Fitting a nanobody to an aldehyde-activating protein

A surface that mixes charged side chains, exposed backbone and nonpolar rings poses a chemical problem. A binder has to cover the rings while finding partners for any polar groups it takes away from water. Here that surface belongs to an aldehyde-activating protein from Gammaproteobacteria, and the binder is a nanobody. All the structures and binding effects below come from computation, and none is an experimental finding.

Target sequence: MNYSSTCSCGKVAIKISLPKNIEEYEPRACDCDFCMARSLSYLSDSNGQLKVYHSSELEPFKQGSEQASFWQCSSCHDLVVVTCEIDNHTKGAINARMFEKQYNLKPAVSVSPKTLAPEEKLNRWNTVWLKVEFCD

Starting nanobody: EVQLVESGGGLVQPGGSLRLSCTTSTSDFSKYYLGWYRQAPGKQRELVASIGIGGYANYADSMKGRFTISRDNARNTVFLEMNNLTTEDTAVYYCNAQRRSGSGRLQDYWGQGTQVTVSS

Structure prediction before any mutation:
């Protein structure tokens, strides 16, 4: 199933391919201070794919264990995607807010990835995150 | 390889100010995403501030209004102005630079860090 969205200002566009209906997913909300302060939650599926268009309009920064990069729009500052590099592939999760205006998403569930060792985080992300391609 | 050299750390009293600098060894500085991170003893390294290629700044919520990140592309330098410091700001401060490679992959580089100590 294929879905499209943009950041609030329209400069960054995304296309996501999911094996299930997007409304069947439970967004995952990290309980770290950064994510809680911003009410962030994420969607992913290891059998899905995410394409990010006009990715030069995104600015990365690191948080938490610094194994992942957070990408926000340089104009509207929406957080679009979080990514990491695993085995020469980019894996990631999309901010659920990218779809909340278009779809009736399930309530987010709390998760605590900060309690995992660094290698355990990578293994978890590899098993649950999307394949990501940055398109310009 | 890109080298990042932090300077400007030191001992300061509560309520004081410091300006950190990070100079890079690259000719392509304007293509780097830059940030300041900090690590207190026994804690995870955390974002303080980041600044994009176009100069847009992002701050950790706890730094609200006290810290300012800026970049000077002509001098290959990123700055962190830190005001109204408290003992909770005591940490090693690290400069980070990120760039996309020709393959599109994101690569990042870290400095060695500069110590900031806030003590009465």
């Amino acid at each position: 199933m294929n879905y499209s969205s943009t950041c609030s200002c329209g400069k960054v566009a995304i296309k996501i391919s999911l094996p299930k209906n997007i409304e069947e997913y439970e967004p995952r909300a990290c309980d770290c201070d950064f994510c809680m302060a911003r009410s962030l939650s994420y969607l992913s599926d290891s059998n899905g794919q995410l394409k990010v268009y006009h990715s030069s309009e995104l600015e990365p920064f690191k948080q938490g264990s610094e194994q992942a990069s957070f990408w926000q729009c340089s104009s509207c500052h929406d957080l679009v995607v979080v990514t990491c590099e695993i085995d020469n592939h980019t894996k990631g999760a999309i901010n659920a807010r990218m779809f909340e205006k278009q779809y009736n998403l399930k309530p987010a569930v709390s998760v605590s990835p900060k309690t995992l060792a660094p290698e355990e985080k990578l293994n978890r992300w590899n098993t649950v995150w999307l394949k990501v391609e940055f398109c310009d | 390889e890109v080298q990042l050299v932090e300077s400007g750390g030191g001992l300061v009293q509560p309520g004081g100010s410091l300006r950190l600098s990070c100079t890079t060894s690259t000719s392509d500085f304007s293509k780097y995403y830059l940030g300041w991170y900090r690590q207190a003893p026994g804690k995870q390294r955390e974002l303080v501030a980041s600044i994009g290629i176009g100069g847009y700044a992002n701050y950790a919520d706890s730094m609200k209004g006290r810290f300012t990140i800026s970049r000077d592309n002509a001098r290959n330098t990123v700055f962190l102005e830190m005001n109204n410091l408290t003992t909770e700001d005591t940490a090693v401060y690290y400069c980070n630079a990120q760039r996309r490679s020709g393959s599109g992959r994101l690569q990042d580089y870290w400095g060695q860090g500069t110590q900031v100590t806030v003590s009465s």

Residues are numbered sequentially along each chain, not by an antibody scheme. Each candidate carries a single swap and is compared with the parent sequence, meaning the best design up to that point.

Problem: Is swapping Tyr56 to Lys, in the binder's CDR2 loop, likely to strengthen binding?

Solution: No, it is predicted to be neutral. The tyrosine rests against target His77, whereas the lysine lies against Ser74 and hydrogen-bonds to Ser75. It also comes near the like charge of target Lys11, and binder Asp61 loses its salt bridge to target Arg38. Gains and losses seem to cancel, and the parent stays.

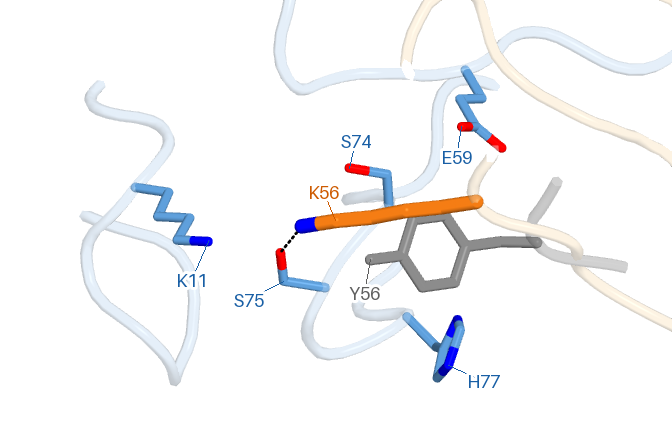
Tyr56 to Lys near target Lys11, Ser74, Ser75 and His77, with the old side chain gray, the new one orange and target residues blue. Dashes in these pictures mark polar contacts in a single prediction; the text goes by what most predictions agree on, which may be fewer bonds.

Problem: What is the verdict on Arg100 to Asn, in CDR3: tighter, looser or the same binding?

Solution: Much looser, by prediction. The arginine lies against target Trp71 and hydrogen-bonds to Ser55, including its backbone. The asparagine candidate has no reliable modelled placement. Asparagine can form hydrogen bonds, but may be too short to make these.

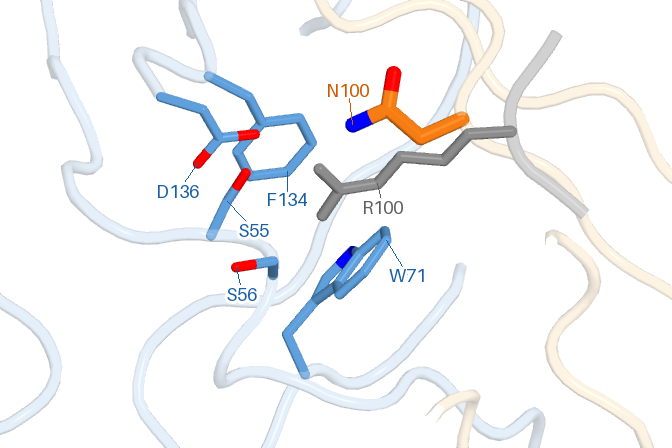
Arg100 to Asn, with target Ser55, Ser56 and Trp71.

Problem: Does the candidate with Gly52 to Leu, in CDR2, outperform the parent sequence at binding?

Solution: No, it is computed to underperform badly. The glycine only grazes target Glu59, and with leucine no trustworthy complex emerges. The extra bulk may be awkward in this parent, but the contacts do not establish a cause.

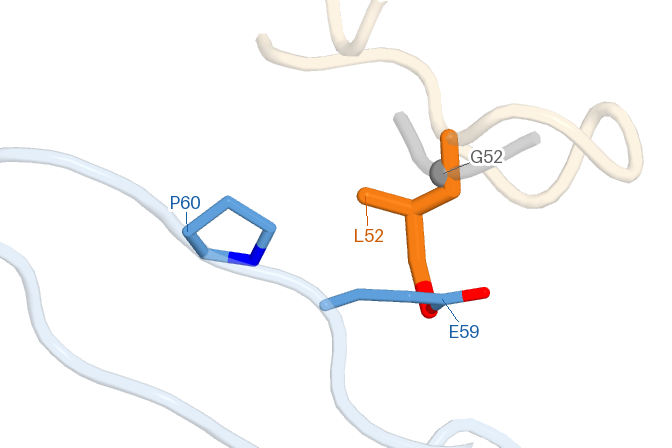
Gly52 to Leu, with target Glu59 and Pro60.

Problem: Is binding diminished by swapping Gly104 to Ala in CDR3?

Solution: No, predicted binding is greatly enhanced. The glycine has no lasting contact, while the alanine settles against target Thr90 and Phe134. The backbone of binder Leu47 also gains a hydrogen bond to target Gln63. The added methyl group probably covers nonpolar surface and may steady the loop. Ala104 joins the parent sequence.

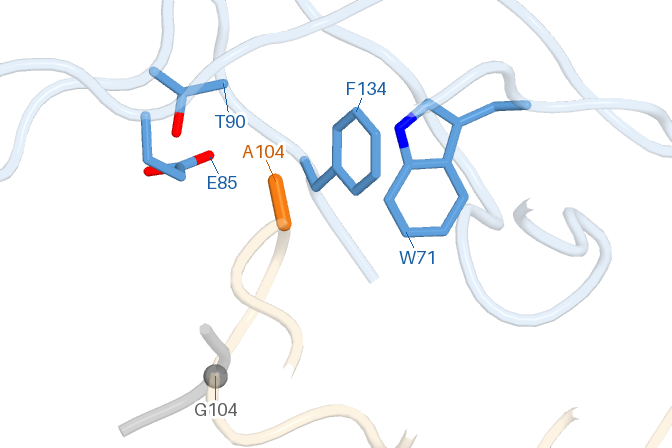
Gly104 to Ala, with the old binder laid onto the new pose beside target Trp71, Thr90 and Phe134.

Problem: Would a candidate with Arg100 to Tyr outcompete the parent sequence for the target?

Solution: No, it is expected to lose by a wide margin. In this parent the arginine hydrogen-bonds to the backbone of target Ser55 and Leu58 while lying against Trp71. The tyrosine candidate cannot be placed with confidence. A ring might suit Trp71, but a single hydroxyl is probably a poor substitute for arginine's several hydrogen-bond donors.

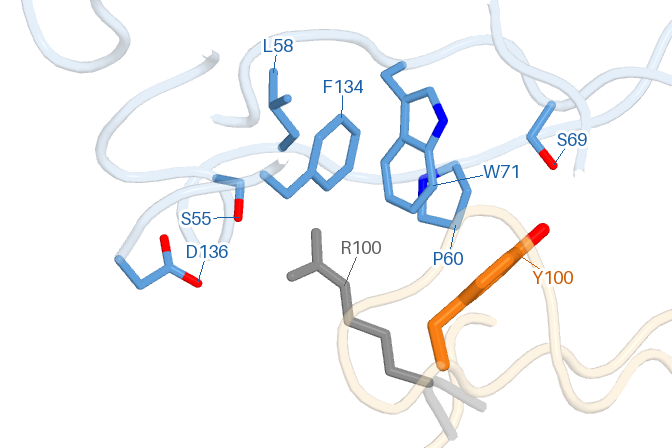
Arg100 to Tyr, with the candidate laid onto the earlier design's pose beside target Ser55, Leu58 and Trp71.

Problem: Is swapping Arg105 to Gln, in CDR3, likely to strengthen binding?

Solution: No, the prediction is about neutral. The arginine leans on target Glu85 and hydrogen-bonds to the backbone of Asn88. Glutamine still leans on Glu85 and makes its hydrogen bond there instead. A positive charge seems dispensable here, though with no gain the parent keeps Arg105.

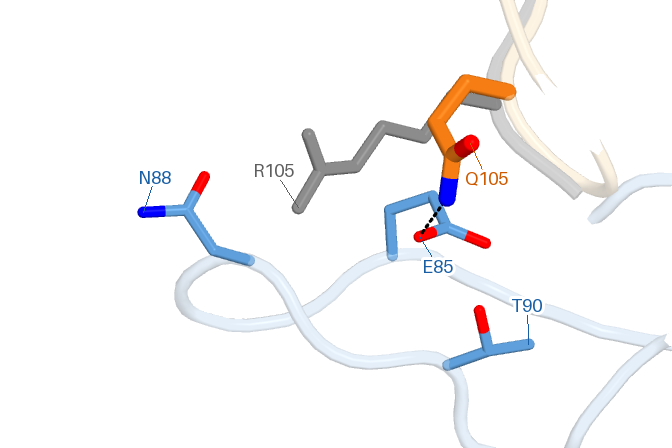
Arg105 to Gln, with target Glu85 and Asn88.

Problem: With Ala104 in the parent, does Gly52 to Leu give tighter, looser or the same binding?

Solution: About the same, as modelled. Where glycine only brushes target Glu59, leucine presses against it, as does the neighbouring binder Ile53. The hydrogen bond from binder Leu47 to target Gln63 is lost. The swap is not kept, but it shows that a change that fares badly in one parent can be tolerated in another, perhaps because Ala104 secures the pose.

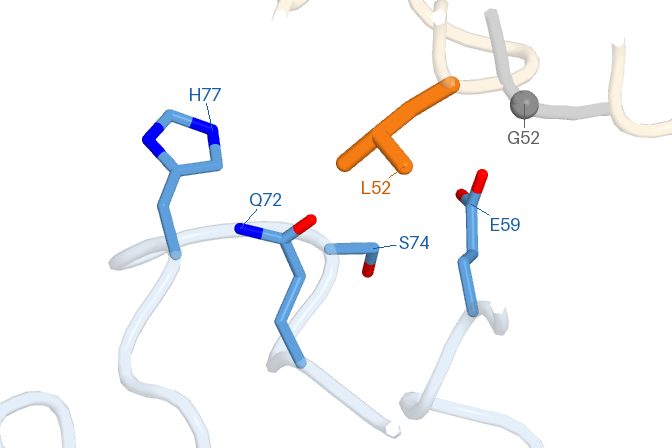
Gly52 to Leu, with target Glu59, Gln72 and His77.

Problem: Does the candidate with Ser103 to Met, in CDR3, outperform the parent sequence at binding?

Solution: No, they are predicted to perform alike. Serine scarcely reaches target Phe134, while methionine lies against both Phe134 and Cys135. The extra contact brings no clear benefit, possibly because holding a long, flexible side chain still has its own cost. The parent is unchanged.

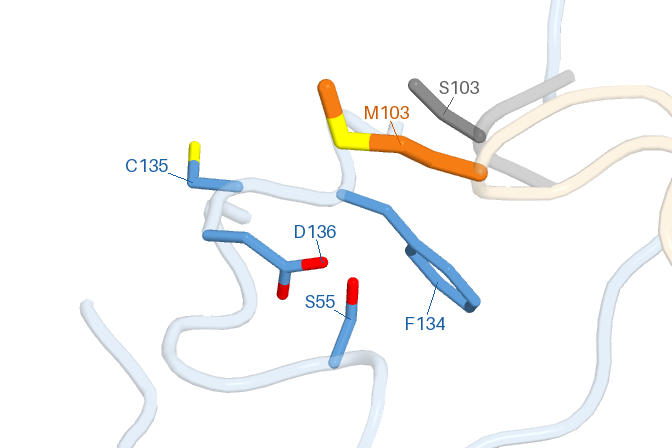
Ser103 to Met, with target Phe134 and Cys135.

Problem: Is binding diminished by swapping Gln98 to Leu in CDR3?

Solution: No, it is computed to be enhanced. Glutamine makes only glancing contact with target Pro60, Phe61 and Lys62, and leucine fits against all three. Its hydrocarbon side chain plausibly suits the rings and the nonpolar stem of the lysine.

Elsewhere, binder Gln44 gains a hydrogen bond to the backbone of target Lys114, and binder Asp61 meets target Ala37. Binder Leu47 loses its bond to Gln63, and binder Asp108 no longer packs against Lys62. Leu98 is carried forward alongside Ala104.

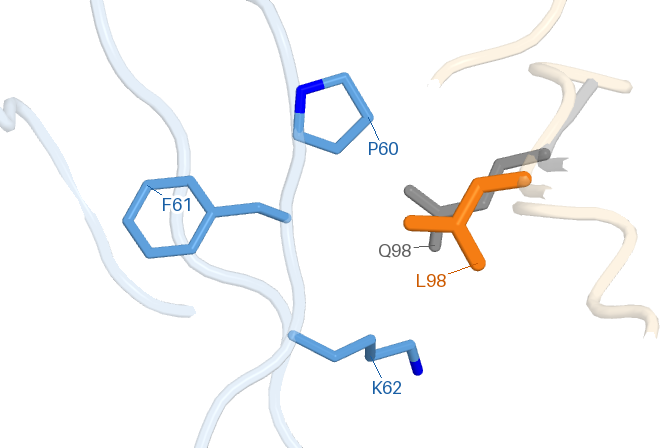
Gln98 to Leu, with target Pro60, Phe61 and Lys62.

Problem: Would a candidate with Leu98 to Asp outcompete the parent sequence?

Solution: No, the prediction has it losing heavily. The leucine's fit against target Pro60, Phe61 and Lys62 gives way to a complex too uncertain to read. Pairing an acid with Lys62 may look attractive, but burying a charge beside the rings probably costs more than it returns.

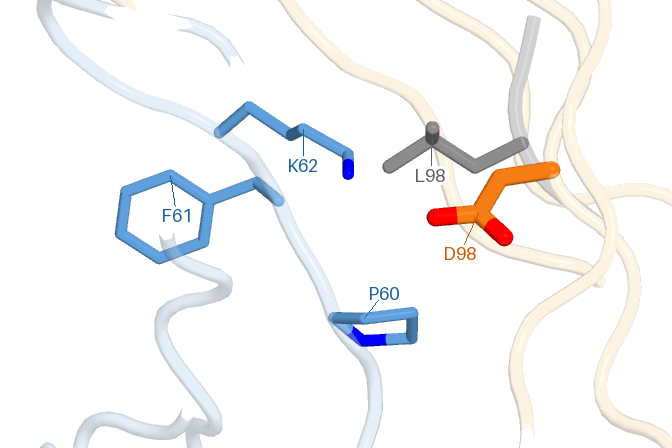
Leu98 to Asp, with target Pro60, Phe61 and Lys62.

Problem: Is swapping Arg100 to Ser likely to strengthen binding?

Solution: No, it is predicted to weaken it sharply. Serine holds no stable contact, so this position's bonds to the backbone of target Ser55 and Leu58 vanish along with its contact with Trp71. Binder Gln44 also lets go of target Lys114. Polarity without reach appears insufficient.

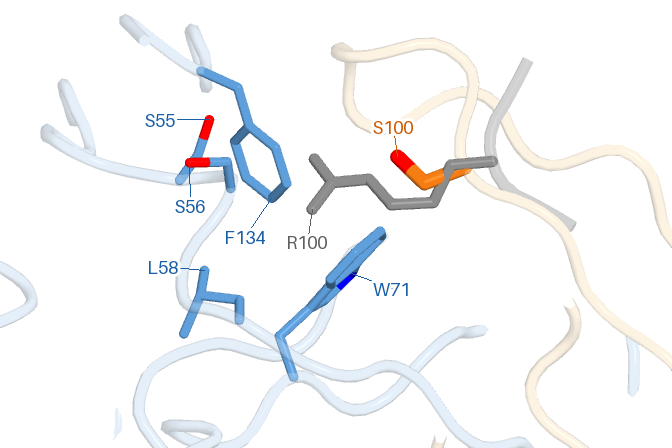
Arg100 to Ser, with target Ser55, Leu58 and Trp71.

Problem: What is the verdict on Leu98 to Arg: tighter, looser or the same binding?

Solution: Looser, in the model. Arginine keeps the leucine's contact with target Lys62 but gives up Pro60 and Phe61. Binder Tyr37 stops packing against Lys62, and binder Gln44 loses its bond to target Lys114. With both charges faring poorly and leucine beating glutamine, this position seems to prefer a nonpolar side chain.

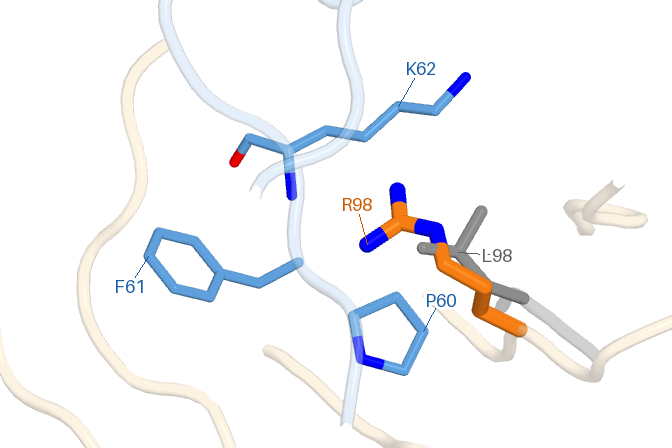
Leu98 to Arg, with target Pro60, Phe61 and Lys62.

Problem: Does the candidate with Arg100 to Leu outperform the parent sequence at binding?

Solution: No, its computed binding falls far short, and no dependable pose is found. Leucine might cover part of target Trp71, but its side chain cannot donate hydrogen bonds to Ser55 or Leu58. Taken with asparagine, tyrosine and serine, this suggests that the site needs arginine's combination of length and a charged, donor-rich tip.

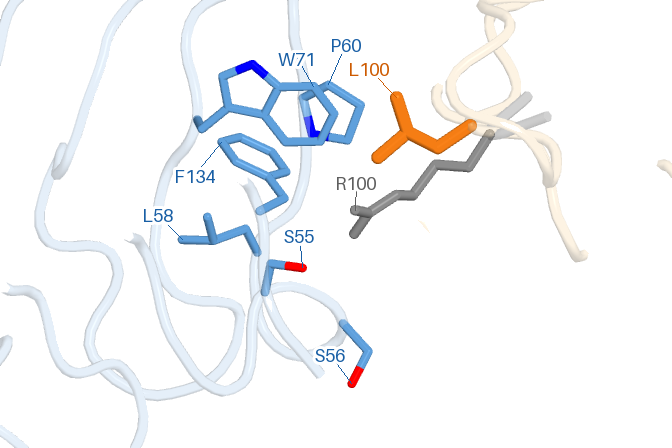
Arg100 to Leu, with the candidate laid onto the earlier design's pose beside target Ser55, Leu58 and Trp71.

Problem: Is binding diminished by swapping Leu106 to Glu in CDR3?

Solution: Yes, predicted binding is greatly diminished. Leucine sits against the rings of target Pro60 and Trp71, and the glutamate candidate finds no convincing position on the target. A carboxylate there would probably shed water without gaining a suitable partner.

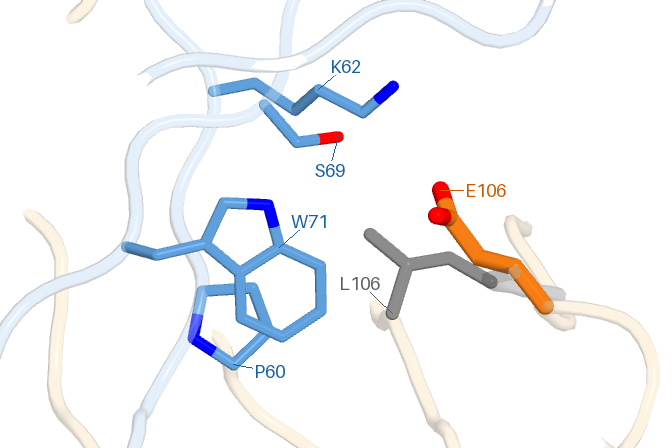
Leu106 to Glu, with the candidate laid onto the earlier design's pose beside target Pro60 and Trp71.

Problem: Would a candidate with Ser103 to Gly outcompete the parent sequence?

Solution: Yes, it is expected to. Both residues only skim target Trp71 and Phe134, but the neighbouring binder Ala104 now rests against Trp71. Meanwhile, binder Gln44 loses its bond to target Lys114, Leu98 its contact with Phe61, and Arg105 a salt bridge to Glu85. The contacts alone do not explain the gain, though glycine's backbone freedom may let the loop seat better. Gly103 is kept.

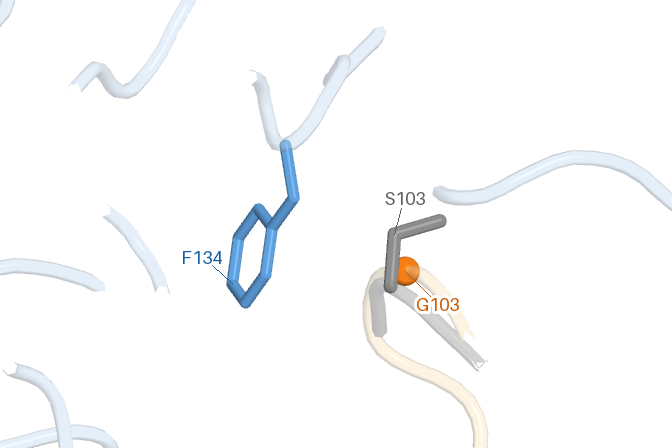
Ser103 to Gly, with target Phe134.

The best design overall therefore carries Gln98 to Leu, Ser103 to Gly and Gly104 to Ala, all in CDR3. It is predicted to bind far better than the starting nanobody, with a confidently modelled interface.

Final nanobody: EVQLVESGGGLVQPGGSLRLSCTTSTSDFSKYYLGWYRQAPGKQRELVASIGIGGYANYADSMKGRFTISRDNARNTVFLEMNNLTTEDTAVYYCNALRRSGGARLQDYWGQGTQVTVSS

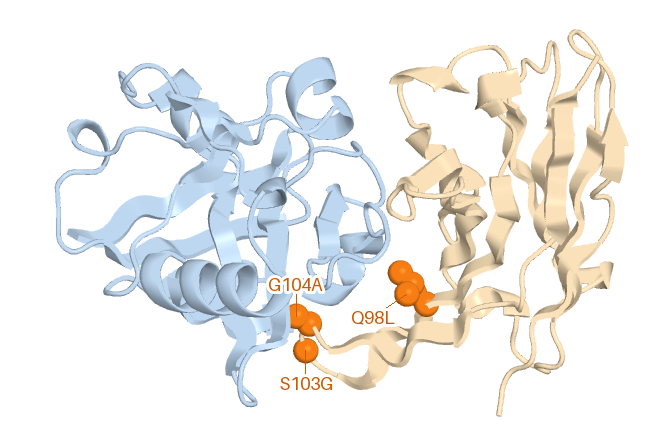
The whole final complex, with the target pale blue, the binder pale orange and the side chains that differ from the start as orange spheres.

What does this target want from a binder? The predictions favor a CDR3 that covers target Pro60, Trp71 and Phe134 with nonpolar side chains: leucine at binder positions 98 and 106, and a small alanine at 104, with glycine beside it at 103. They strongly favor Arg100, which lies against Trp71 and reaches the backbone of Ser55 and Leu58.

Around this core, binder Tyr33 covers target Glu59 and Pro60, binder Tyr37 and Asp108 hold Lys62, and binder Asn58 meets Phe61 and Gln72, although no swap tests these contacts. Binder positions 56 and 105 each tolerate the one polar alternative tried, and leucine at 52 is at best neutral.

The predictions argue against replacing Arg100, putting either charge at 98, or putting an acid at 106. They also caution against adding bulk merely to touch more of the target, since methionine at 103 makes more contact than glycine yet only glycine improves predicted binding.